The target is a bacteriocin immunity protein from Streptococcus, or possibly one domain of it, with the sequence: MKYDEKVVDKIINFILNPEITPEERKIFIQYKEVFTQRPDRELQNIMGLAEELRQLAVSNIHIGISLSPEVGKFYKEISTVGEFERNLGRGLISFGIGGS

The starting antibody Fv, its heavy (H:) and light (L:) chains each numbered sequentially, is: VH: EVQLQQSGAELVRPGASVKLSCTTSGFTITDAVIHWVKQRPEQGLEWIGRLDPGNGDTKYDPKFQGKATITVDTSSNTAYLHLSSLTSEDTAVYYCDGQEQYSLELYWGPGTSVTVSS VL: DIVMTQSPSSLTVTTGEKVTMTCKSSQSLYDSLYGLNALTWYQQKPGQSPKLLIYWGSYRASGVPDRFTGSGSGTDFTLSISGVQAEDLAVYYCQNITGNSLTFGAGTKLELK

This is the structural model for those sequences.
């Protein structure tokens, strides 16, 4: 409950952020809906969001790994959810980065 | 159809300047990263620099600072490589290559031959 | 600057043989956050522009046959061709895609007997 509220707030802030790319915004719009429809599947939703952002980042072969600066920071947070959760004492479910 | 088109061969004298073009079709140049690469006869590839998507920022290999300048005309989907103070060492084929942002496809142009001859 | 060292400079093999060539970087190309190496392999056939072969050290580009394998991590990378074919006659280049200068290796020329 508490930790899925915080992730959804961050998603909404990204959707409203003019500095992110259209492709990044599309992913956040999709996952705002995913979190809204299935708030009971927070771990699965976080893993899915992280994987979509990773796939987007690695598609930039020529620039190297590049998400928008703020999206990249967020990706780092959700890709280390277990450590983030332990360090903040929050209810985020611990899991490894699911990029494989 | 996605492709990169490059300008025709150049025969120039030492000390002159030349402007090479690379035009995208099938995608908008502001959505792409463009690299310029030099290949002297029977030699390897040298990275000259790149044009980033969005704001059109450029980066250069230090060896080409002062030699090469990359510019863009977004209305014509064309990037340019300006080479100044040409010497025989500048005789090469110059490639542009490009990737539309968030595409797994990377395309190379056919190259432009530049011959610097006195 | 990251220096990219390819070896050998040339190889001569017969069709059907396995070929291995290496690319060594002066600094690690591994990004632990994404679990990927910032290394690209290109193939340049005689008289042609280069073509993307392998990206992120190990992913084959679209249309690249399964006989091409990129492997390695950090500073040591390998391109292998199992069962070399006549159309594989080319120079192979690696490129780092992370530093301030996106340097190429000098290339490995593959020749067929």
């Amino acid at each position: 409950m508490k930790y899925d509220e915080k992730v959804v707030d961050k998603i909404i802030n990204f959707i409203l952020n003019p500095e992110i790319t259209p492709e990044e915004r599309k992913i956040f719009i999709q996952y705002k809906e995913v979190f809204t429809q299935r708030p009971d599947r927070e771990l699965q939703n976080i893993m899915g969001l992280a994987e979509e952002l990773r796939q987007l980042a690695v598609s930039n072969i020529h620039i190297g790994i590049s998400l928008s600066p703020e999206v990249g920071k967020f990706y780092k947070e959700i890709s280390t959810v277990g450590e983030f959760e332990r360090n903040l004492g929050r209810g985020l479910i611990s899991f490894g980065i699911g990029g494989s | 159809e996605v492709q990169l088109q490059q300008s025709g061969a150049e025969l120039v004298r030492p000390g002159a300047s030349v402007k090479l073009s690379c035009t995208t079709s099938g995608f908008t140049i502001t959505d792409a990263v463009i690299h310029w690469v030099k290949q002297r006869p029977e030699q390897g590839l040298e990275w000259i620099g790149r044009l980033d998507p969005g704001n059109g920022d450029t980066k250069y290999d230090p060896k080409f600072q002062g030699k090469a300048t990359i510019t863009v005309d977004t209305s014509s989907n064309t990037a340019y490589l300006h080479l100044s103070s040409l010497t025989s060492e500048d005789t090469a084929v110059y490639y542009c290559d490009g990737q539309e942002q968030y595409s797994l496809e990377l395309y190379w142009g056919p190259g432009t031959s530049v011959t610097v001859s006195s | 600057d990251i220096v990219m060292t390819q070896s050998p400079s040339s190889l001569t093999v017969t069709t059907g043989e396995k070929v291995t060539m290496t690319c060594k970087s002066s600094q690690s190309l591994y990004d632990s956050l994404y679990g990927l190496n910032a290394l690209t392999w290109y193939q340049q056939k005689p008289g042609q522009s280069p073509k993307l072969l392998i990206y992120w050290g190990s992913y084959r580009a679209s249309g690249v046959p399964d006989r091409f394998t990129g492997s390695g991590s950090g500073t040591d990378f390998t391109l292998s061709i199992s069962g070399v074919q006549a159309e594989d006659l080319a120079v192979y280049y690696c490129q780092n895609i992370t530093g301030n200068s996106l340097t190429f290796g000098a290339g490995t020329k593959l020749e067929l007997k």

All structures and effects on binding described here are predicted by computation, and none has been measured.

The first round applies H:Q99H + H:Y102S + L:W56H, and the variant scores far below the starting design, which remains the reference, the best design so far. In the reference, H:Gln99 of CDR-H3 hydrogen-bonds to the backbone of Ser59, Ile61 and His62 in a target loop (target residues carry no prefix). H:Tyr102 lies against Thr21, Glu23, Leu56 and Asn60, while L:Trp56 of CDR-L2 covers Val58, Gly64 and Ile65. The variant has no reliable binding pose, perhaps because several supports are disturbed at once.

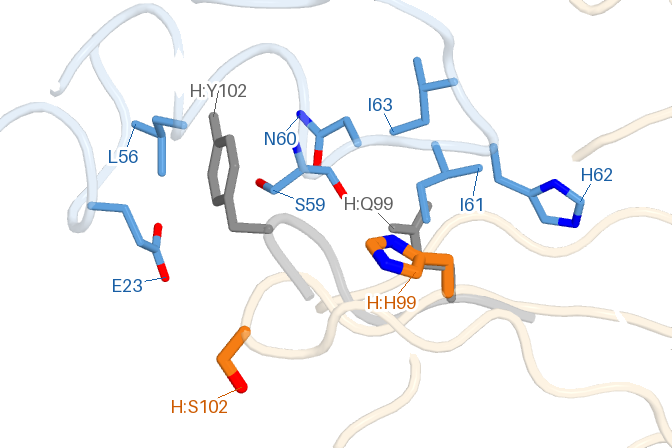
H:Q99H + H:Y102S overlaid on the reference pose near Leu56, Asn60 and His62, with old side chains gray, new ones orange and target residues blue. Throughout, dashed lines are the polar contacts of just the one model drawn; the discussion ignores those that don't recur across predictions.

With H:L106T + L:L33E + L:I97V, predicted binding is much weaker. H:Leu106 ordinarily rests on His62, L:Leu33 of CDR-L1 meets the helical residues Tyr75 and Lys76, and L:Ile97 grazes the target loop. Each replacement reduces hydrophobic surface, but the complex cannot be modelled with confidence and the effects cannot be separated.

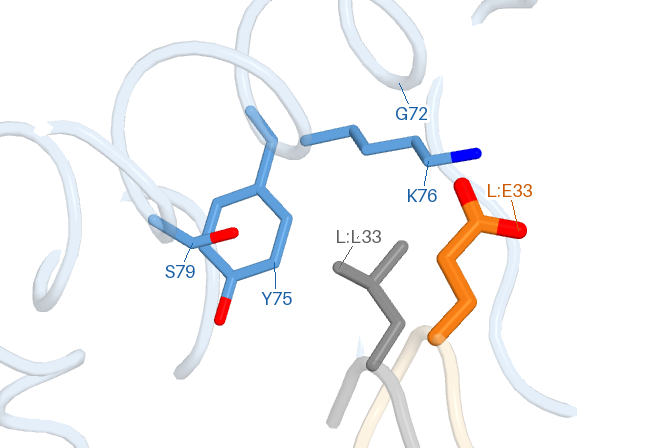
L:L33E superimposed on the reference pose beside Tyr75 and Lys76.

The next round, H:V33G + L:L36V + L:G99P, scores above the reference. In CDR-H1, H:Gly33 only brushes Ile63, where valine packed against both His62 and Ile63. L:Val36 keeps the leucine's contact with Val58, and L:Pro99, like the glycine before it, makes no lasting contact. Proline might stiffen CDR-L3, but the contacts do not explain the gain. All three replacements enter the new reference.

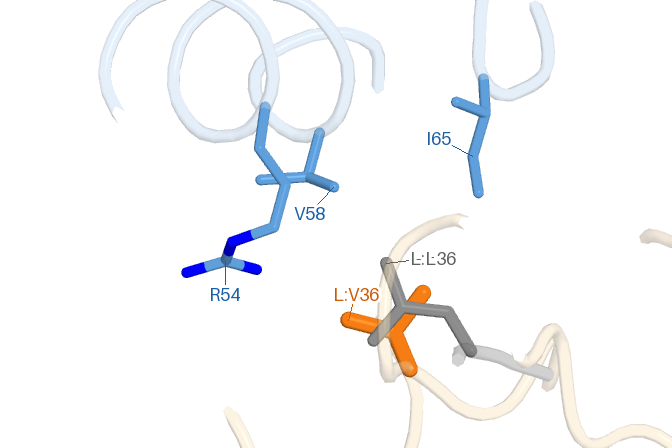
L:L36V with Arg54, Val58 and Ile65.

H:Q101Y + H:L104N + H:L106S falls far below this reference. All three positions are in CDR-H3, where H:Gln101 meets Ile63, H:Leu104 meets Ser59 and Ile61, and H:Leu106 meets His62. No dependable pose emerges. Exchanging the leucines for polar residues plausibly strips nonpolar cover from the target loop, although the bulky tyrosine may also contribute.

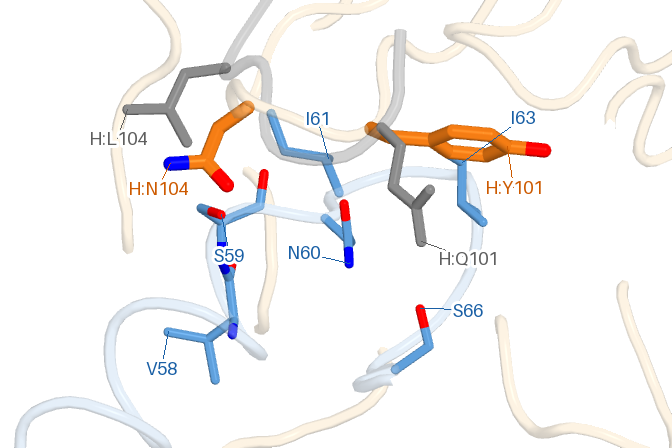
H:Q101Y + H:L104N placed on the reference pose near Ser59, Ile61 and Ile63.

Predicted binding is also far weaker for H:P53N + L:L33M + L:Y55K. In the reference, H:Pro53 of CDR-H2 touches Ile63, the framework residue L:Tyr55 touches Ile61, and L:Leu33 adds a backbone hydrogen bond to its packing on Tyr75. A polar amide and a charged amine seem poor partners for isoleucines, though the variant's placement is too uncertain to confirm this.

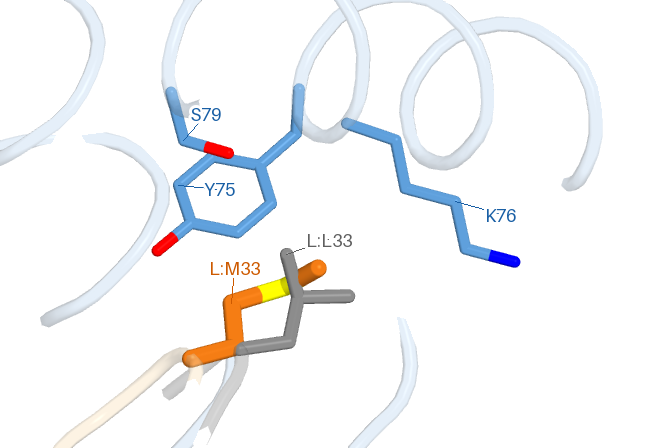
L:L33M overlaid on the reference pose beside Tyr75, Lys76 and Ser79.

The single replacement H:Y102G scores below the reference. The tyrosine spans Thr21, Glu23, Leu56 and Asn60 and bonds to Asn60 through its backbone, whereas glycine retains only a glancing contact with Ser59. The ring probably matters because it bridges separate segments of the target, and glycine may also loosen CDR-H3.

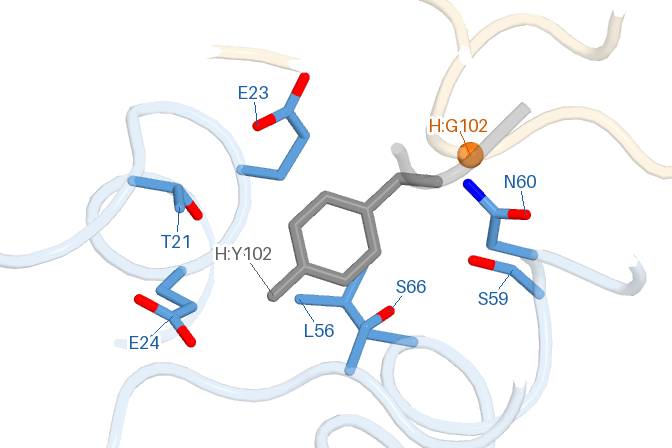
H:Y102G with Thr21, Glu23, Leu56, Ser59 and Asn60.

For H:L106I + L:D31Y + L:G57A, the score is far below that of the reference. H:Leu106 sits against His62, L:Asp31 of CDR-L1 lightly touches Ile65, and L:Gly57 has no persistent partner. The variant finds no convincing pose. Aspartate to tyrosine is the largest change in size, but this round cannot single it out.

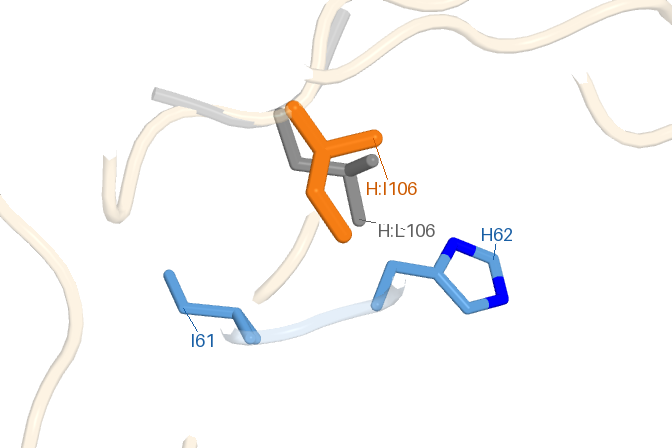
H:L106I superimposed on the reference pose next to Ile61 and His62.

H:L106I + L:Y34F + L:Y55F gives weaker predicted binding. H:Ile106 keeps His62 and adds Ile61, L:Phe55 stays on Ile61, and H:Gln99 gains packing on His62. In CDR-L1, L:Phe34 preserves the tyrosine's backbone bond to Arg54 and its packing on Arg54, Ala57, Ile65 and Tyr75, and also reaches Leu67. These contacts do not account for the decline, and they show that touching more of the target need not improve a design.

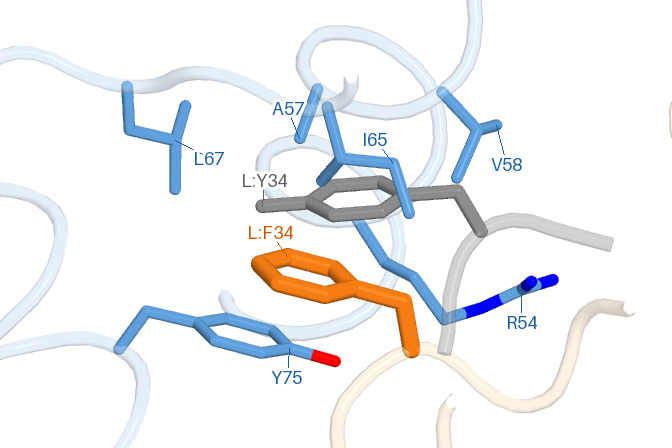
L:Y34F among Arg54, Ala57, Ile65, Leu67 and Tyr75.

The combination H:L106V + L:L33F + L:G57A ranks below the reference. H:Val106 still meets His62, and L:Ala57 remains out of contact. L:Phe33 keeps the backbone bond to Tyr75 and the contact with Lys76 but no longer packs on Tyr75. Elsewhere, H:His35 loses its hydrogen bond to His62, despite added packing around Ile61 and His62. Either loss could contribute.

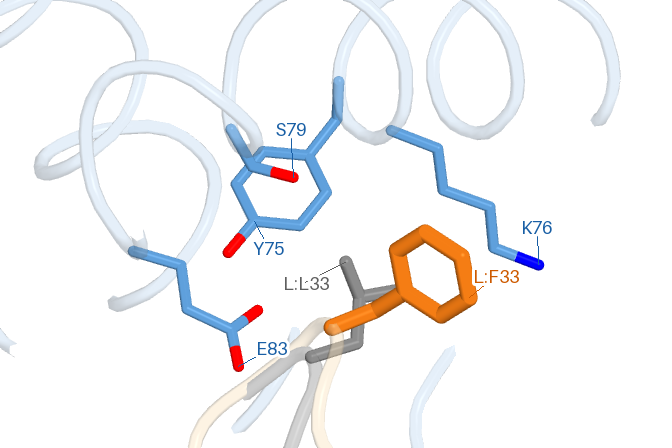
L:L33F beside Tyr75, Lys76 and Ser79.

Under H:G33Q + L:L33G + L:Y34F, predicted binding weakens sharply. Glutamine adds bulk where H:Gly33 skims Ile63, glycine removes the side chain lying on Tyr75 and Lys76, and phenylalanine drops the hydroxyl of L:Tyr34. No trustworthy pose results. Since L:Phe34 kept its contacts in an earlier round, it seems unlikely to be the sole cause.

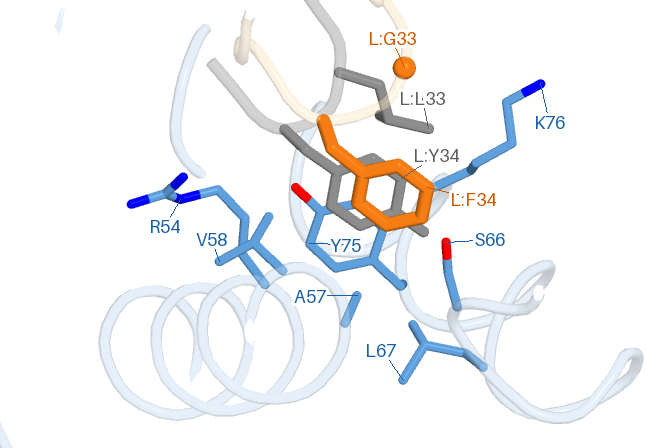
L:Y34F + L:L33G near Arg54, Ala57, Tyr75 and Lys76.

L:D31M + L:Y34I + L:W56N scores far below the reference. These positions converge on Ile65, with L:Tyr34 also reaching Arg54, Ala57 and Tyr75, and L:Trp56 both packing on Val58 and bonding to its backbone. The variant cannot be placed reliably. Removing both aromatic rings from this largely hydrophobic patch is a likely cost, though the methionine cannot be excluded.

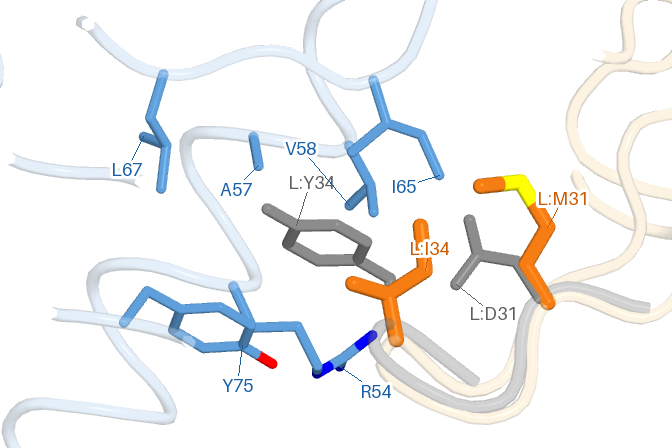
L:Y34I + L:D31M overlaid on the reference pose near Ala57, Ile65 and Tyr75.

On its own, L:L33E weakens predicted binding. Glutamate retains the backbone bond to Tyr75 and the contact with Lys76 but, like phenylalanine, gives up the packing on Tyr75. The neighboring lysine might seem to invite an acid, yet no salt bridge appears. Leucine's particular nonpolar shape seems to suit this helix face better.

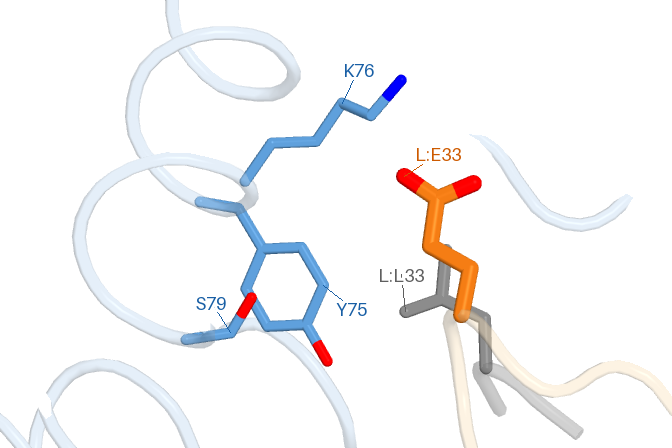
L:L33E with Tyr75, Lys76 and Ser79.

H:D52V + H:E100R + L:G35Y yields stronger predicted binding. H:Val52, like the aspartate, makes no stable contact, and H:Arg100 loses the glutamate's faint touch on Ile63. In CDR-L1, L:Tyr35 packs against Arg54, which glycine did not reach, while L:Tyr34 gains Val58 and L:Ile97 gains Ile61. An aromatic ring is a good partner for arginine, but the heavy-chain replacements also make the binder less negative, so the credit cannot be assigned. All three are carried forward into the reference.

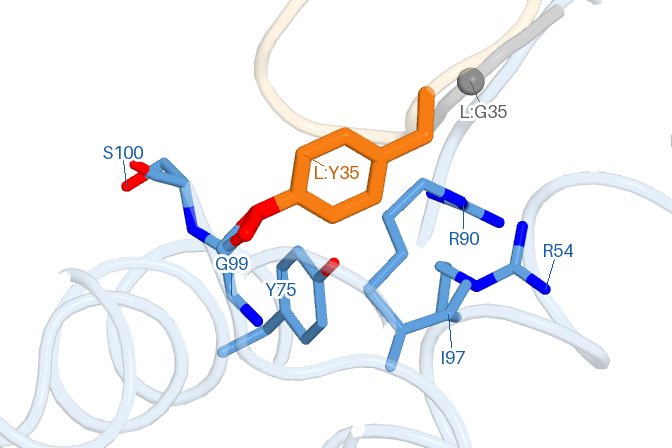
L:G35Y near Arg54, Tyr75 and Arg90.

L:D31Y alone scores far below the updated reference. The aspartate packs against Ile65, and with tyrosine in its place no reliable pose is found. The ring may crowd this spot, or the aspartate may help to shape CDR-L1. This replacement could account for much of the earlier decline that included it.

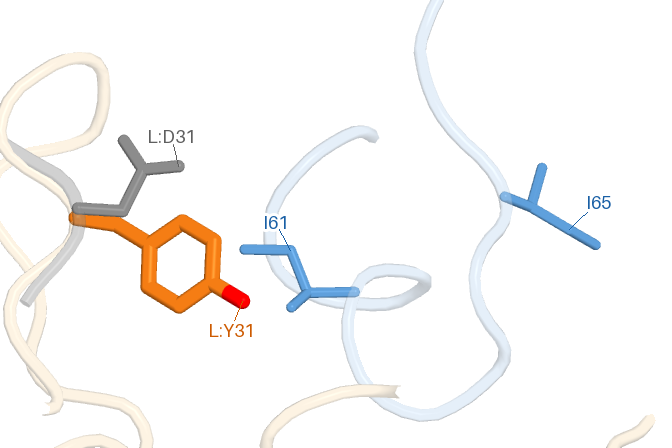
L:D31Y with Ile61 and Ile65.

With L:D31Y + L:L33E + L:I97V, predicted binding is again much weaker. The affected contacts are those with Ile65, with Tyr75 and Lys76, and with Ile61, respectively, and the variant's position is unresolved. The first two replacements are each unfavorable alone, so little can be inferred about the valine.

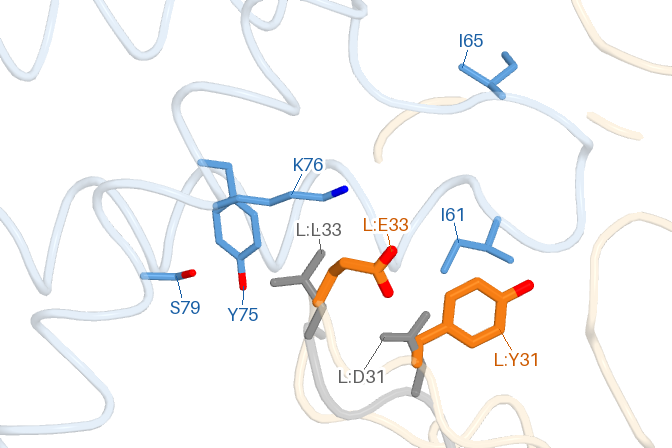
L:L33E + L:D31Y near Ile65, Tyr75 and Lys76.

The framework replacement L:Y55V scores below the reference. Valine still touches Ile61, as tyrosine did, but L:Ile97 loses that same isoleucine and H:His35 loses its hydrogen bond to His62. The tyrosine may therefore help to seat the target loop between the two chains.

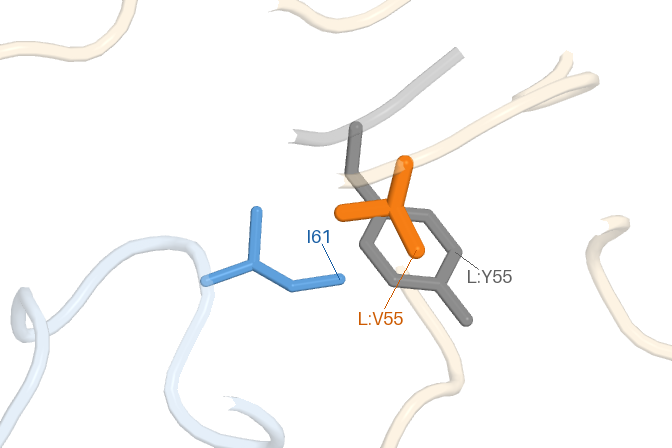
L:Y55V beside Ile61.

H:Y102G + L:D31Y + L:L33E produces far weaker predicted binding. The pose shifts, and L:Tyr31 meets Ile61 where aspartate met Ile65. H:Gly102 and L:Glu33 keep their backbone bonds to Asn60 and Tyr75 but lose their packing. H:Asp97 no longer bonds to His62, and H:Gln99, though it gains packing there, loses Asn60 and its bond to the Ile61 backbone. Changes at the edges thus appear to unsettle the center.

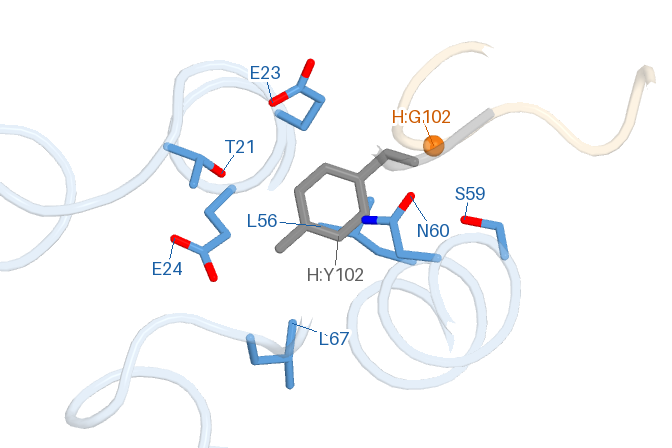
H:Y102G with Thr21, Glu23, Leu56 and Asn60.

Introduced alone, H:G33Q scores above the reference and is retained. Glutamine packs against Ile63, which glycine only skimmed, probably using the nonpolar stem of its side chain. CDR-H3 adjusts as well: H:Gln101 hydrogen-bonds to Ser66, H:Tyr102 trades packing on Asn60 for Ser66, and H:Leu104 picks up Asn60. H:Gln99 gives up its bond to Ser59, and L:Ile97 leaves Ile61. The earlier decline with this glutamine therefore probably arose from the accompanying light-chain replacements, although the background differed.

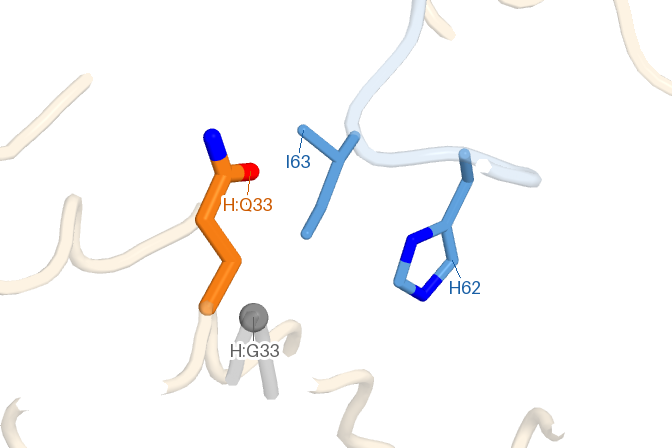
H:G33Q next to His62 and Ile63.

This last variant is the best overall, scoring far above the starting design with a confidently predicted interface. It differs from the start by H:V33Q + H:D52V + H:E100R + L:G35Y + L:L36V + L:G99P.

Its sequence is: VH: EVQLQQSGAELVRPGASVKLSCTTSGFTITDAQIHWVKQRPEQGLEWIGRLVPGNGDTKYDPKFQGKATITVDTSSNTAYLHLSSLTSEDTAVYYCDGQRQYSLELYWGPGTSVTVSS VL: DIVMTQSPSSLTVTTGEKVTMTCKSSQSLYDSLYYVNALTWYQQKPGQSPKLLIYWGSYRASGVPDRFTGSGSGTDFTLSISGVQAEDLAVYYCQNITPNSLTFGAGTKLELK

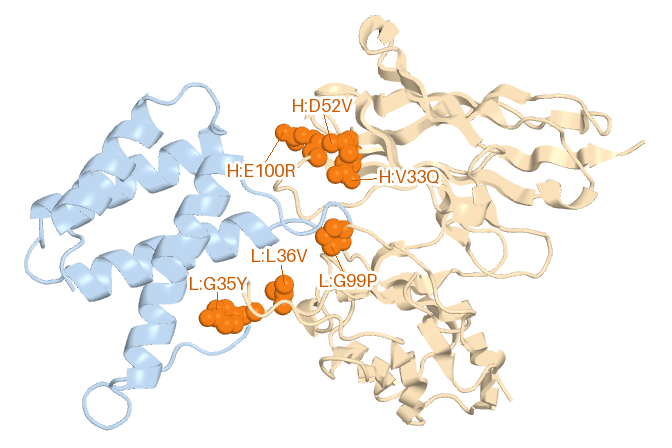
The whole final complex, with the target pale blue, the binder pale orange and the side chains that differ from the start as orange spheres.

The predictions favor a binder that surrounds the target loop from Ser59 to Leu67 with both hydrogen bonds and hydrophobic cover. H:Asp97 bonds to His62, flanked by H:His35 and H:Leu106, while the amides of H:Gln99 and H:Gln101 engage the loop backbone and Ser66. H:Leu104 and L:Tyr55 enclose the Ser59 to Ile61 stretch, and a large ring at H:102 extends the interface to Thr21, Glu23 and Leu56. At H:33, glutamine is preferred to glycine for contact with Ile63.

Toward the helices, the favored designs place aromatic side chains at L:34, L:35 and L:56 against Arg54, Ala57, Val58 and Ile65, with L:Tyr35 also hydrogen-bonding to Arg86 in the final model. They keep leucine at L:33 against Tyr75 and Lys76, and the compact aspartate at L:31. Support is firmest for H:33, H:102, L:31, L:33 and L:55, where replacements are tested singly. The predictions argue against tyrosine at L:31, glutamate at L:33, and stripping the ring from H:102 or L:55. Less directly, they also disfavor polar substitutes for the leucines and aromatic residues that cover the target loop.